The binder covers a patch of the UPF0180 protein BA_1413/GBAA_1413/BAS1304 made up of a helical stretch with two methionines, a strand whose backbone is open to hydrogen bonding, and a second helix offering a glutamine and an arginine.

The target sequence is: MRIKARIGVENSLTDVQQALKQQGHEVVTLNSEQDAQGCDCCVVTGQDSNMMGIADASIKGSVITAHGLTTDDICQQVESRT

The binder is a nanobody, which starts as: QVQLVESGGGLVQAGGSLRLSCAASESFSSIYMVGWFRQAPGPEREFVATIFLSGGRTYYRNSVKGRFTISRDNAKNTVYLQMNNMKPEDTAVYYCAALHRDSEHPNVLELYWGQGTQVTVSS

The predicted pose of the binder on its target:
Amino acid sequence: MRIKARIGVENSLTDVQQALKQQGHEVVTLNSEQDAQGCDCCVVTGQDSNMMGIADASIKGSVITAHGLTTDDICQQVESRT
Amino acid sequence: QVQLVESGGGLVQAGGSLRLSCAASESFSSIYMVGWFRQAPGPEREFVATIFLSGGRTYYRNSVKGRFTISRDNAKNTVYLQMNNMKPEDTAVYYCAALHRDSEHPNVLELYWGQGTQVTVSS
């Protein structure tokens, strides 16, 4: 049985947020750098400015950049890394 | 897996300069960004500066702008932090960190930390 993970997702990635919630994960919308605190994994667009929040947070897991990936690809990467 | 080794720390008088180095065990082609962070006694680890290796764009904590410069030498797989006009409040253990691209899934970035180097600024 898979334990629910806490996943930070940038607010613009609404399809990703919805898909991860449907898979049973706790989704935290990333609006500021403190929103990444305590997340097992983060999904971001990959622009330099949104990567700065990673520098201020103690992130325990991977960062997935969404550019060029489908929602299904992203969810697969989250599952592999949580 | 990438290993990061900091060097160049030490004791400096206020107003002085030090240059920190962060040597990576892998080529910068697989590293998305390198940053410097510091931890003084008591406070949490804080951001100092970053460099994004694809375009060379740099970002700094406001309190170090104009005094610190982050740079890189791709041939040596090394990132530098030049610290000028140092102040006692710069005293901390300095860590470098890198976001490394996964070889199978380049959209996935893994965070790696060095072991740190002590910097002490005396008045």

Residues are numbered sequentially along each chain, not by an antibody scheme. At the start, the binder's CDR3 loop pairs with the target strand at Val63 and Thr65 and reaches target Gln77 and Arg81, while CDR1, CDR2 and the framework gather around target Met51 and Met52. Every structure and outcome here is computed, with no experimental confirmation. Each design changes the current lead, the best binder so far.

Is predicted binding worse or better with Tyr32 to Lys, Asp102 to Glu and Val108 to Tyr? Far worse. Originally, Tyr32 hydrogen-bonds to the backbone of target Gly46 and rests on Met51, Asp102 forms a salt bridge with target Arg81, and Val108 lies against target Gln77 and Arg81. The variant cannot be placed reliably, and no one change can be blamed.

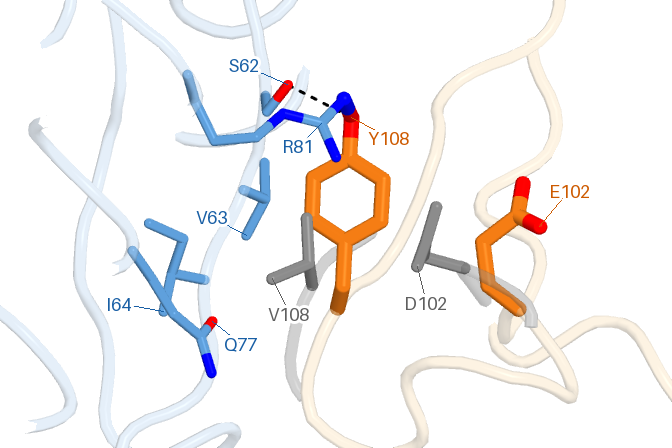
Val108 to Tyr and Asp102 to Glu, with old side chains gray, new ones orange, and target residues, including Gln77 and Arg81, blue. These views use one predicted model apiece and draw its polar contacts as dashes; only those that persist from model to model count as bonds in the text.

Is the design with Tyr32 to His, Asn107 to Glu and Val108 to Ile an improvement or a regression? A large predicted regression, with no dependable docking. Asn107 normally hydrogen-bonds to target Thr65 and the backbone of His67. Glutamate lacks the amide's hydrogen-bond donor and may disrupt this network, though the other changes could matter as much.

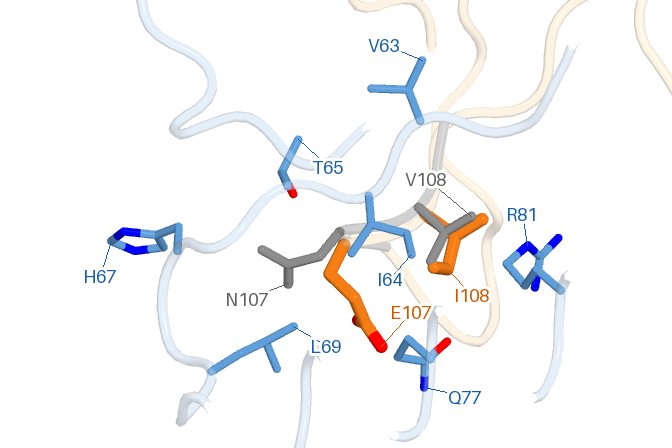
Asn107 to Glu and Val108 to Ile near target Thr65, His67 and Arg81.

Does combining Thr50 to Ser, Tyr59 to Leu and Leu109 to Phe enhance predicted binding? Yes, greatly, and this becomes the current lead. Ser50 nestles against target Met52, which threonine only grazes, and Leu59 meets target Asn50 in place of tyrosine's contacts with Asp48 and Met52. Phe109 keeps leucine's strand contacts. Binder Met33 and Phe37 also reach Met52, and binder Arg45 gains a salt bridge to target Asp56, although the one from Asp102 disappears. Closer enclosure of Met52 may explain the gain.

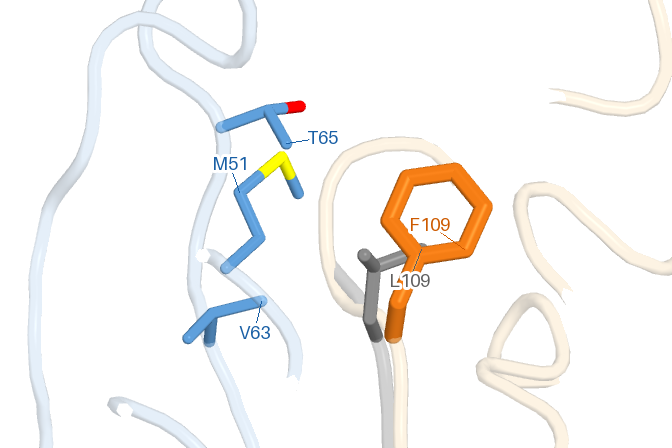
Leu109 to Phe beside target Met51, Val63 and Thr65.

Does Glu110 to Tyr tend to improve or spoil binding? It is predicted to spoil it badly, leaving no trustworthy arrangement of the complex. Glu110 touches target Ser62 and pairs with the positive charge of Arg81, a role that a bulky, neutral ring probably cannot fill.

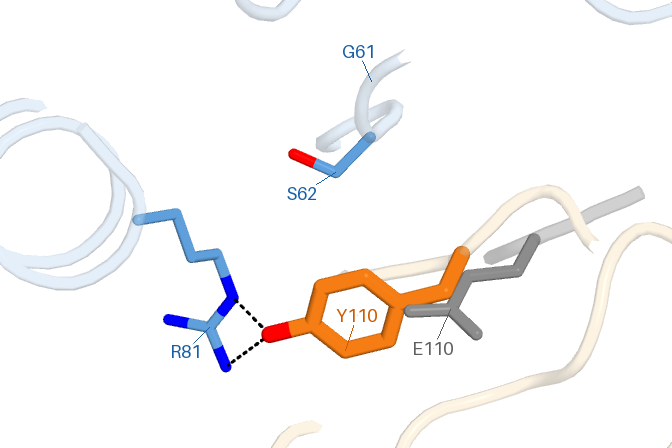
Glu110 to Tyr near target Gly61, Ser62 and Arg81.

Is modelled binding worse or better with Ala97 to Leu? Far worse. Alanine only brushes target Met52, and leucine brushes Ala55 instead. The binder shifts, losing its hydrogen bond to target Gly46 and its salt bridge to Asp56, which suggests there is little room here for a larger side chain.

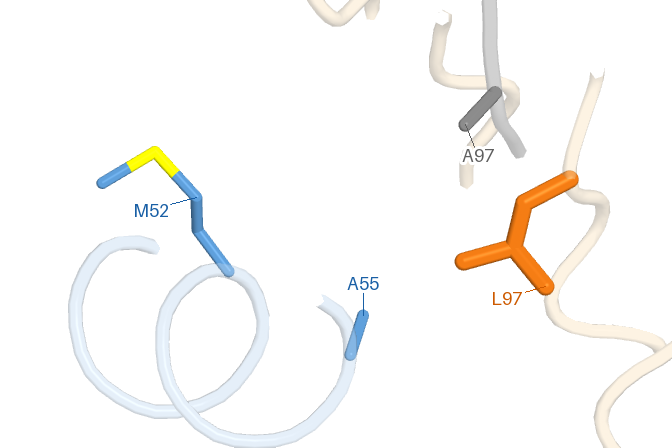
Ala97 to Leu beside target Met52 and Ala55.

Is Leu99 to Asn an improvement or a regression over the current lead? A large regression in predicted binding. Leu99 lies against both target methionines, whereas asparagine hydrogen-bonds to target Asp56 in a displaced binder. The new polar contact apparently cannot replace the hydrophobic packing.

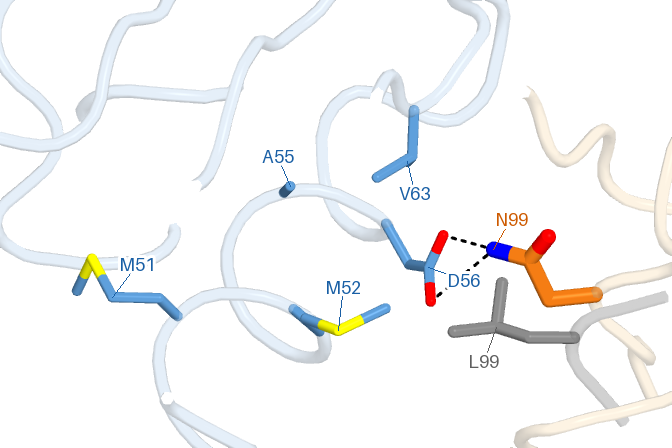
Leu99 to Asn among target Met51, Met52 and Asp56.

Does the design with Asn107 to Gln, Phe109 to Ser and Leu111 to Phe enhance binding? No, predicted binding falls sharply, and no convincing complex emerges. In the current lead, these residues pair backbone to backbone with target Thr65, Val63 and Gly61, respectively. Their side chains may help hold that pairing in place, but the individual effects cannot be separated here.

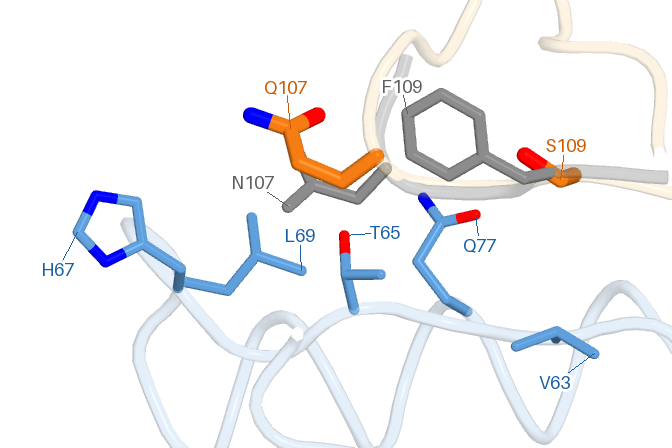
Asn107 to Gln and Phe109 to Ser along target Val63, Thr65 and His67.

Does Phe109 to Leu tend to improve or spoil binding? It improves it in the prediction, and the change is kept. Leucine preserves the backbone bond to target Val63 and the contact with Thr65, and adds packing against Val63, perhaps because it fits the strand more snugly. The gain comes despite losing the salt bridge to target Asp56. With position 109 restored, the earlier advance belongs to Ser50 and Leu59 as a pair.

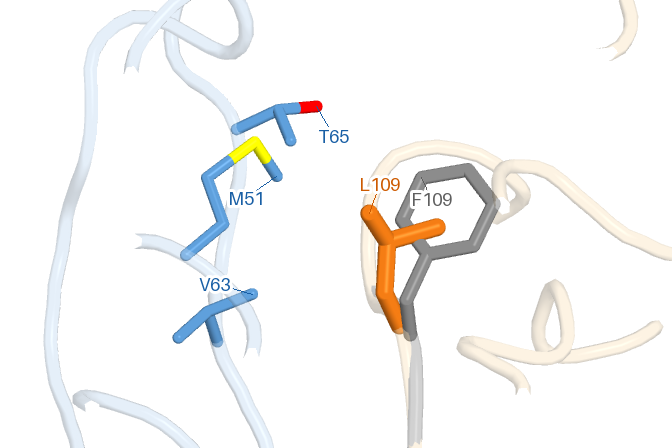
Phe109 to Leu beside target Met51, Val63 and Thr65.

Is predicted binding worse or better with Tyr32 to Trp and Leu111 to Val? Far worse. Tryptophan still meets target Met51 but lacks tyrosine's hydrogen bond to Gly46. The shorter valine gives up leucine's packing against target Ala55 and Asp56, along with its backbone bond to Gly61. Either change could be responsible.

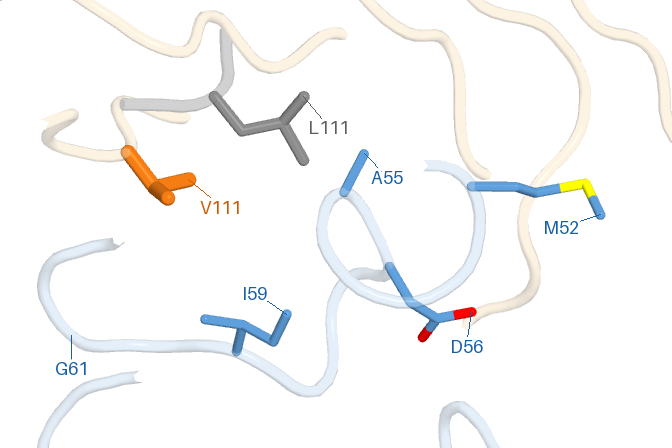
Leu111 to Val near target Ala55, Asp56 and Gly61.

Is His105 to Leu an improvement or a regression? Neither; it is predicted to perform about on par, so the current lead keeps histidine. Both side chains lean on target Gln77, suggesting that this contact does not need the histidine ring.

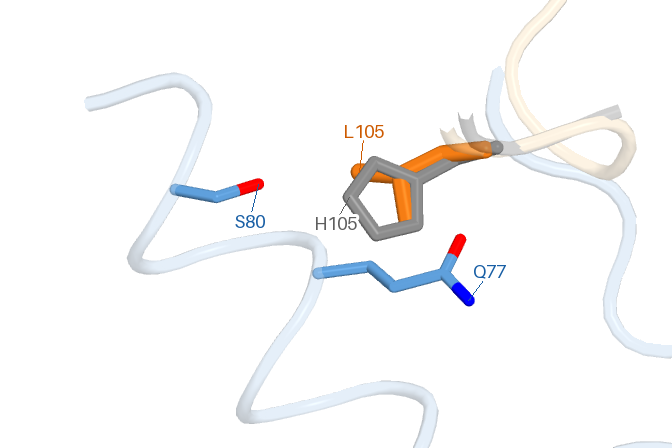
His105 to Leu beside target Gln77 and Ser80.

Does Leu111 to Asn enhance binding? No, it greatly reduces modelled binding. Asparagine retains the backbone bond to target Gly61 and the contact with Ala55, but loses leucine's packing against Asp56. Since the two side chains are similar in size, leucine's hydrophobic character probably matters.

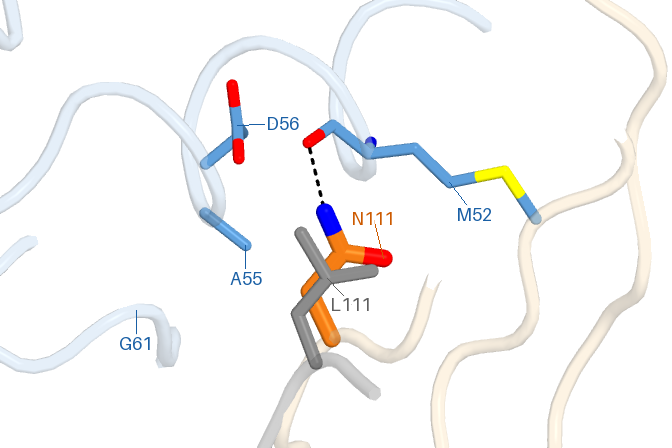
Leu111 to Asn near target Ala55, Asp56 and Gly61.

Do Val34 to Met and Phe52 to Asn together improve or spoil binding? They are predicted to improve it, and both enter the current lead. Position 34 hardly reaches target Met52 with either side chain, and Asn52 gives up phenylalanine's contact with target Met51 without finding a lasting partner. Binder Arg45 regains its salt bridge to target Asp56, but the contacts at the changed positions do not explain the gain.

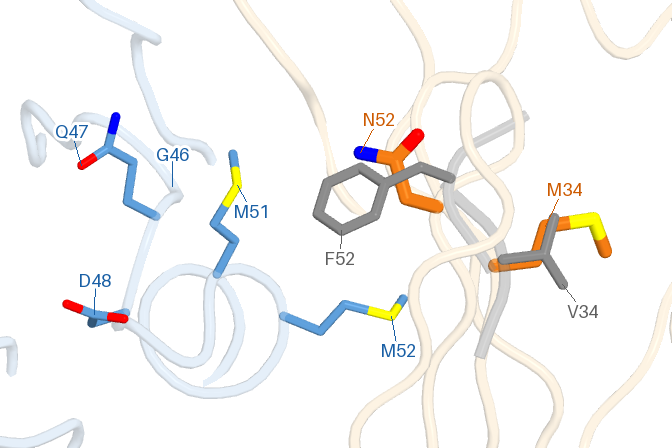
Phe52 to Asn and Val34 to Met near target Asp48, Met51 and Met52.

Is predicted binding worse or better with Met33 to Glu, Ser54 to Gly and Glu110 to Asp? Worse. Glu33 stays against both target methionines and adds hydrogen bonds to their backbone, Asp110 keeps the salt bridge to target Arg81, and position 54 has no stable contact either way. Elsewhere, the salt bridge to target Asp48 and the packing against Val63 disappear. Those losses, or the cost of burying a charge beside the methionines, may outweigh the added hydrogen bonds.

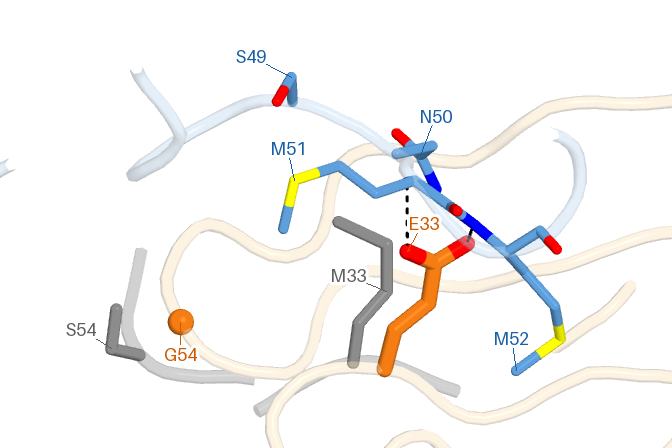
Met33 to Glu and Ser54 to Gly with target Asn50, Met51 and Met52.

Is Ser50 to Val an improvement or a regression? A predicted regression. Serine sits against target Met52, while valine scarcely reaches it, and binder Phe47 and Leu59 lose touch with target Asn50. Valine branches close to the backbone, as the original threonine does, so a small, unbranched residue may let this region settle better.

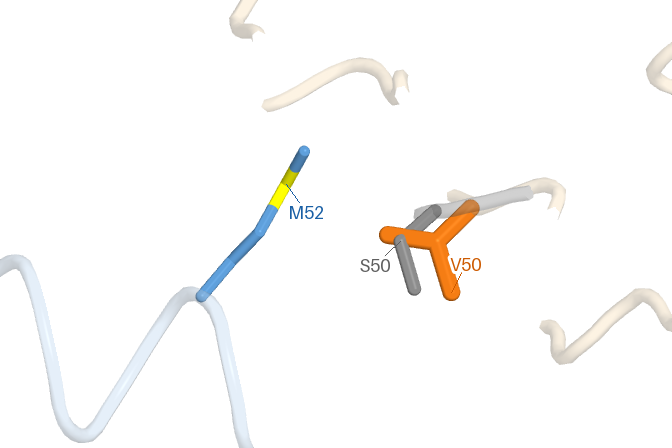
Ser50 to Val beside target Met52.

Does pairing Leu109 to Asn with Glu110 to Asp enhance binding? No, computed binding drops steeply. The binder moves, and these positions lose their hold on target Val63, Thr65 and Arg81. Asp110 can reach Arg81 in an earlier design, which casts suspicion on the polar Asn109, although this design does not isolate it.

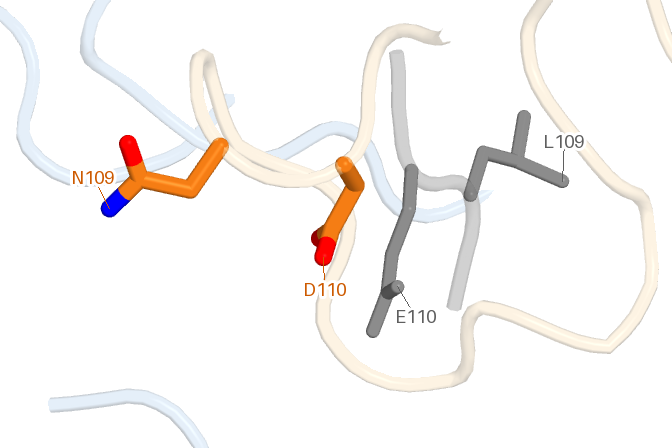
Leu109 to Asn and Glu110 to Asp, with the old binder laid onto the new pose.

Does Ala97 to Lys tend to improve or spoil binding? It is expected to spoil it severely. Lysine makes only glancing contact with target Met52 and Asp56, while the binder shifts and its Phe37 loses both of those partners. The salt bridge from binder Arg45 also breaks. As with leucine here, excess size is the likely cause.

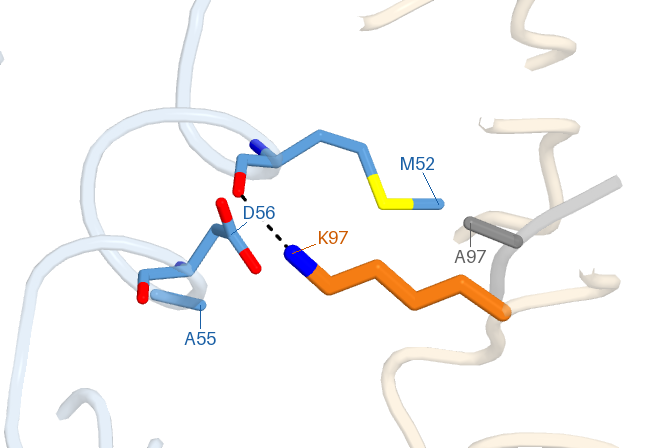
Ala97 to Lys near target Met52, Ala55 and Asp56.

Is modelled binding worse or better with Leu109 to Ala? Worse. The backbone bond to target Val63 survives, but alanine loses leucine's packing against Val63 and Thr65. With both phenylalanine and alanine faring worse than leucine, a medium-sized hydrophobic side chain seems to suit this spot.

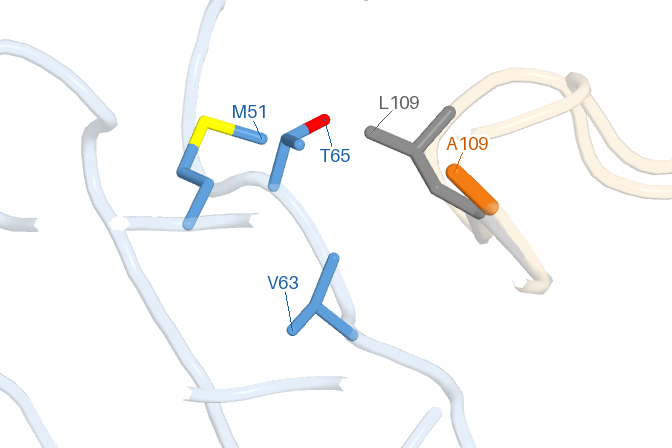
Leu109 to Ala beside target Met51, Val63 and Thr65.

Is Arg57 to Lys an improvement or a regression? Neither; predicted binding is about the same, and arginine stays. Lysine keeps the hydrogen bond to the backbone of target Gln47 but loses the salt bridge to Asp48, which suggests that this bridge contributes little.

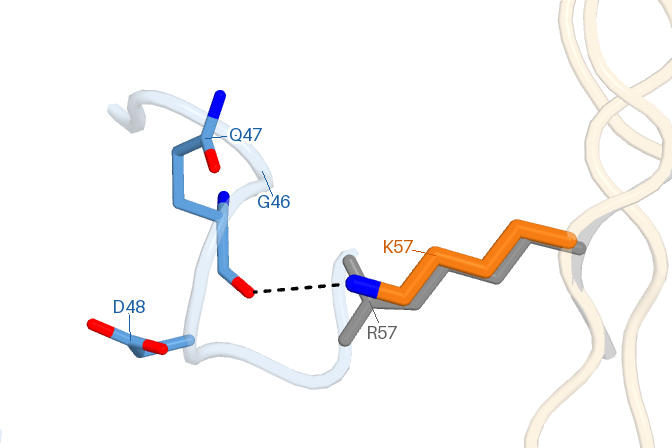
Arg57 to Lys near target Gly46, Gln47 and Asp48.

The best design overall carries Val34 to Met, Thr50 to Ser, Phe52 to Asn and Tyr59 to Leu. It is predicted to bind far better than the start, with a confidently modelled interface.

Its sequence is: QVQLVESGGGLVQAGGSLRLSCAASESFSSIYMMGWFRQAPGPEREFVASINLSGGRTLYRNSVKGRFTISRDNAKNTVYLQMNNMKPEDTAVYYCAALHRDSEHPNVLELYWGQGTQVTVSS

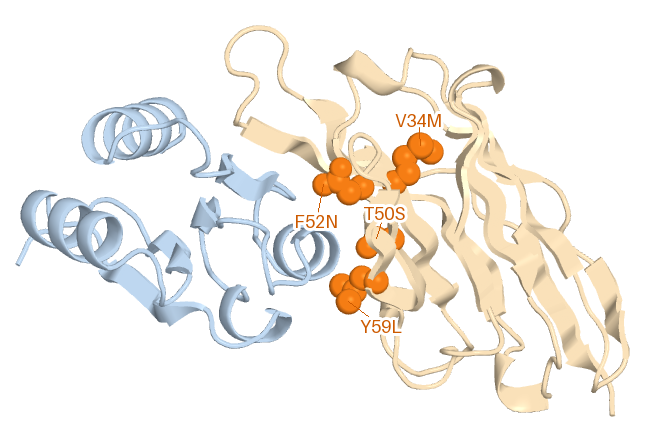
The whole final complex, with the target pale blue, the binder pale orange and the side chains that differ from the start as orange spheres.

The predictions favor a binder whose CDR3 pairs with the target backbone at Thr65, Val63 and Gly61, using Asn107, Leu109 and Leu111. Single changes support leucine at both 109 and 111, and the acidic Glu110 opposite target Arg81. Binder Asn107 and Tyr32 look worth keeping too, though they are only ever changed alongside other residues.

Around target Met51 and Met52, the predictions favor hydrophobic cover from binder Leu99, probably helped by Met33 and Phe37, with small residues at binder positions 50 and 97. Ser50 with Leu59, and Met34 with Asn52, are each supported as a pair. Positions 105 and 57 appear more forgiving, accepting leucine and lysine respectively. What the predictions discourage is bulk at 97, branching at 50, an aromatic ring in place of the charge at 110, and polar replacements for the leucines that cover the target, even when they bring a new hydrogen bond.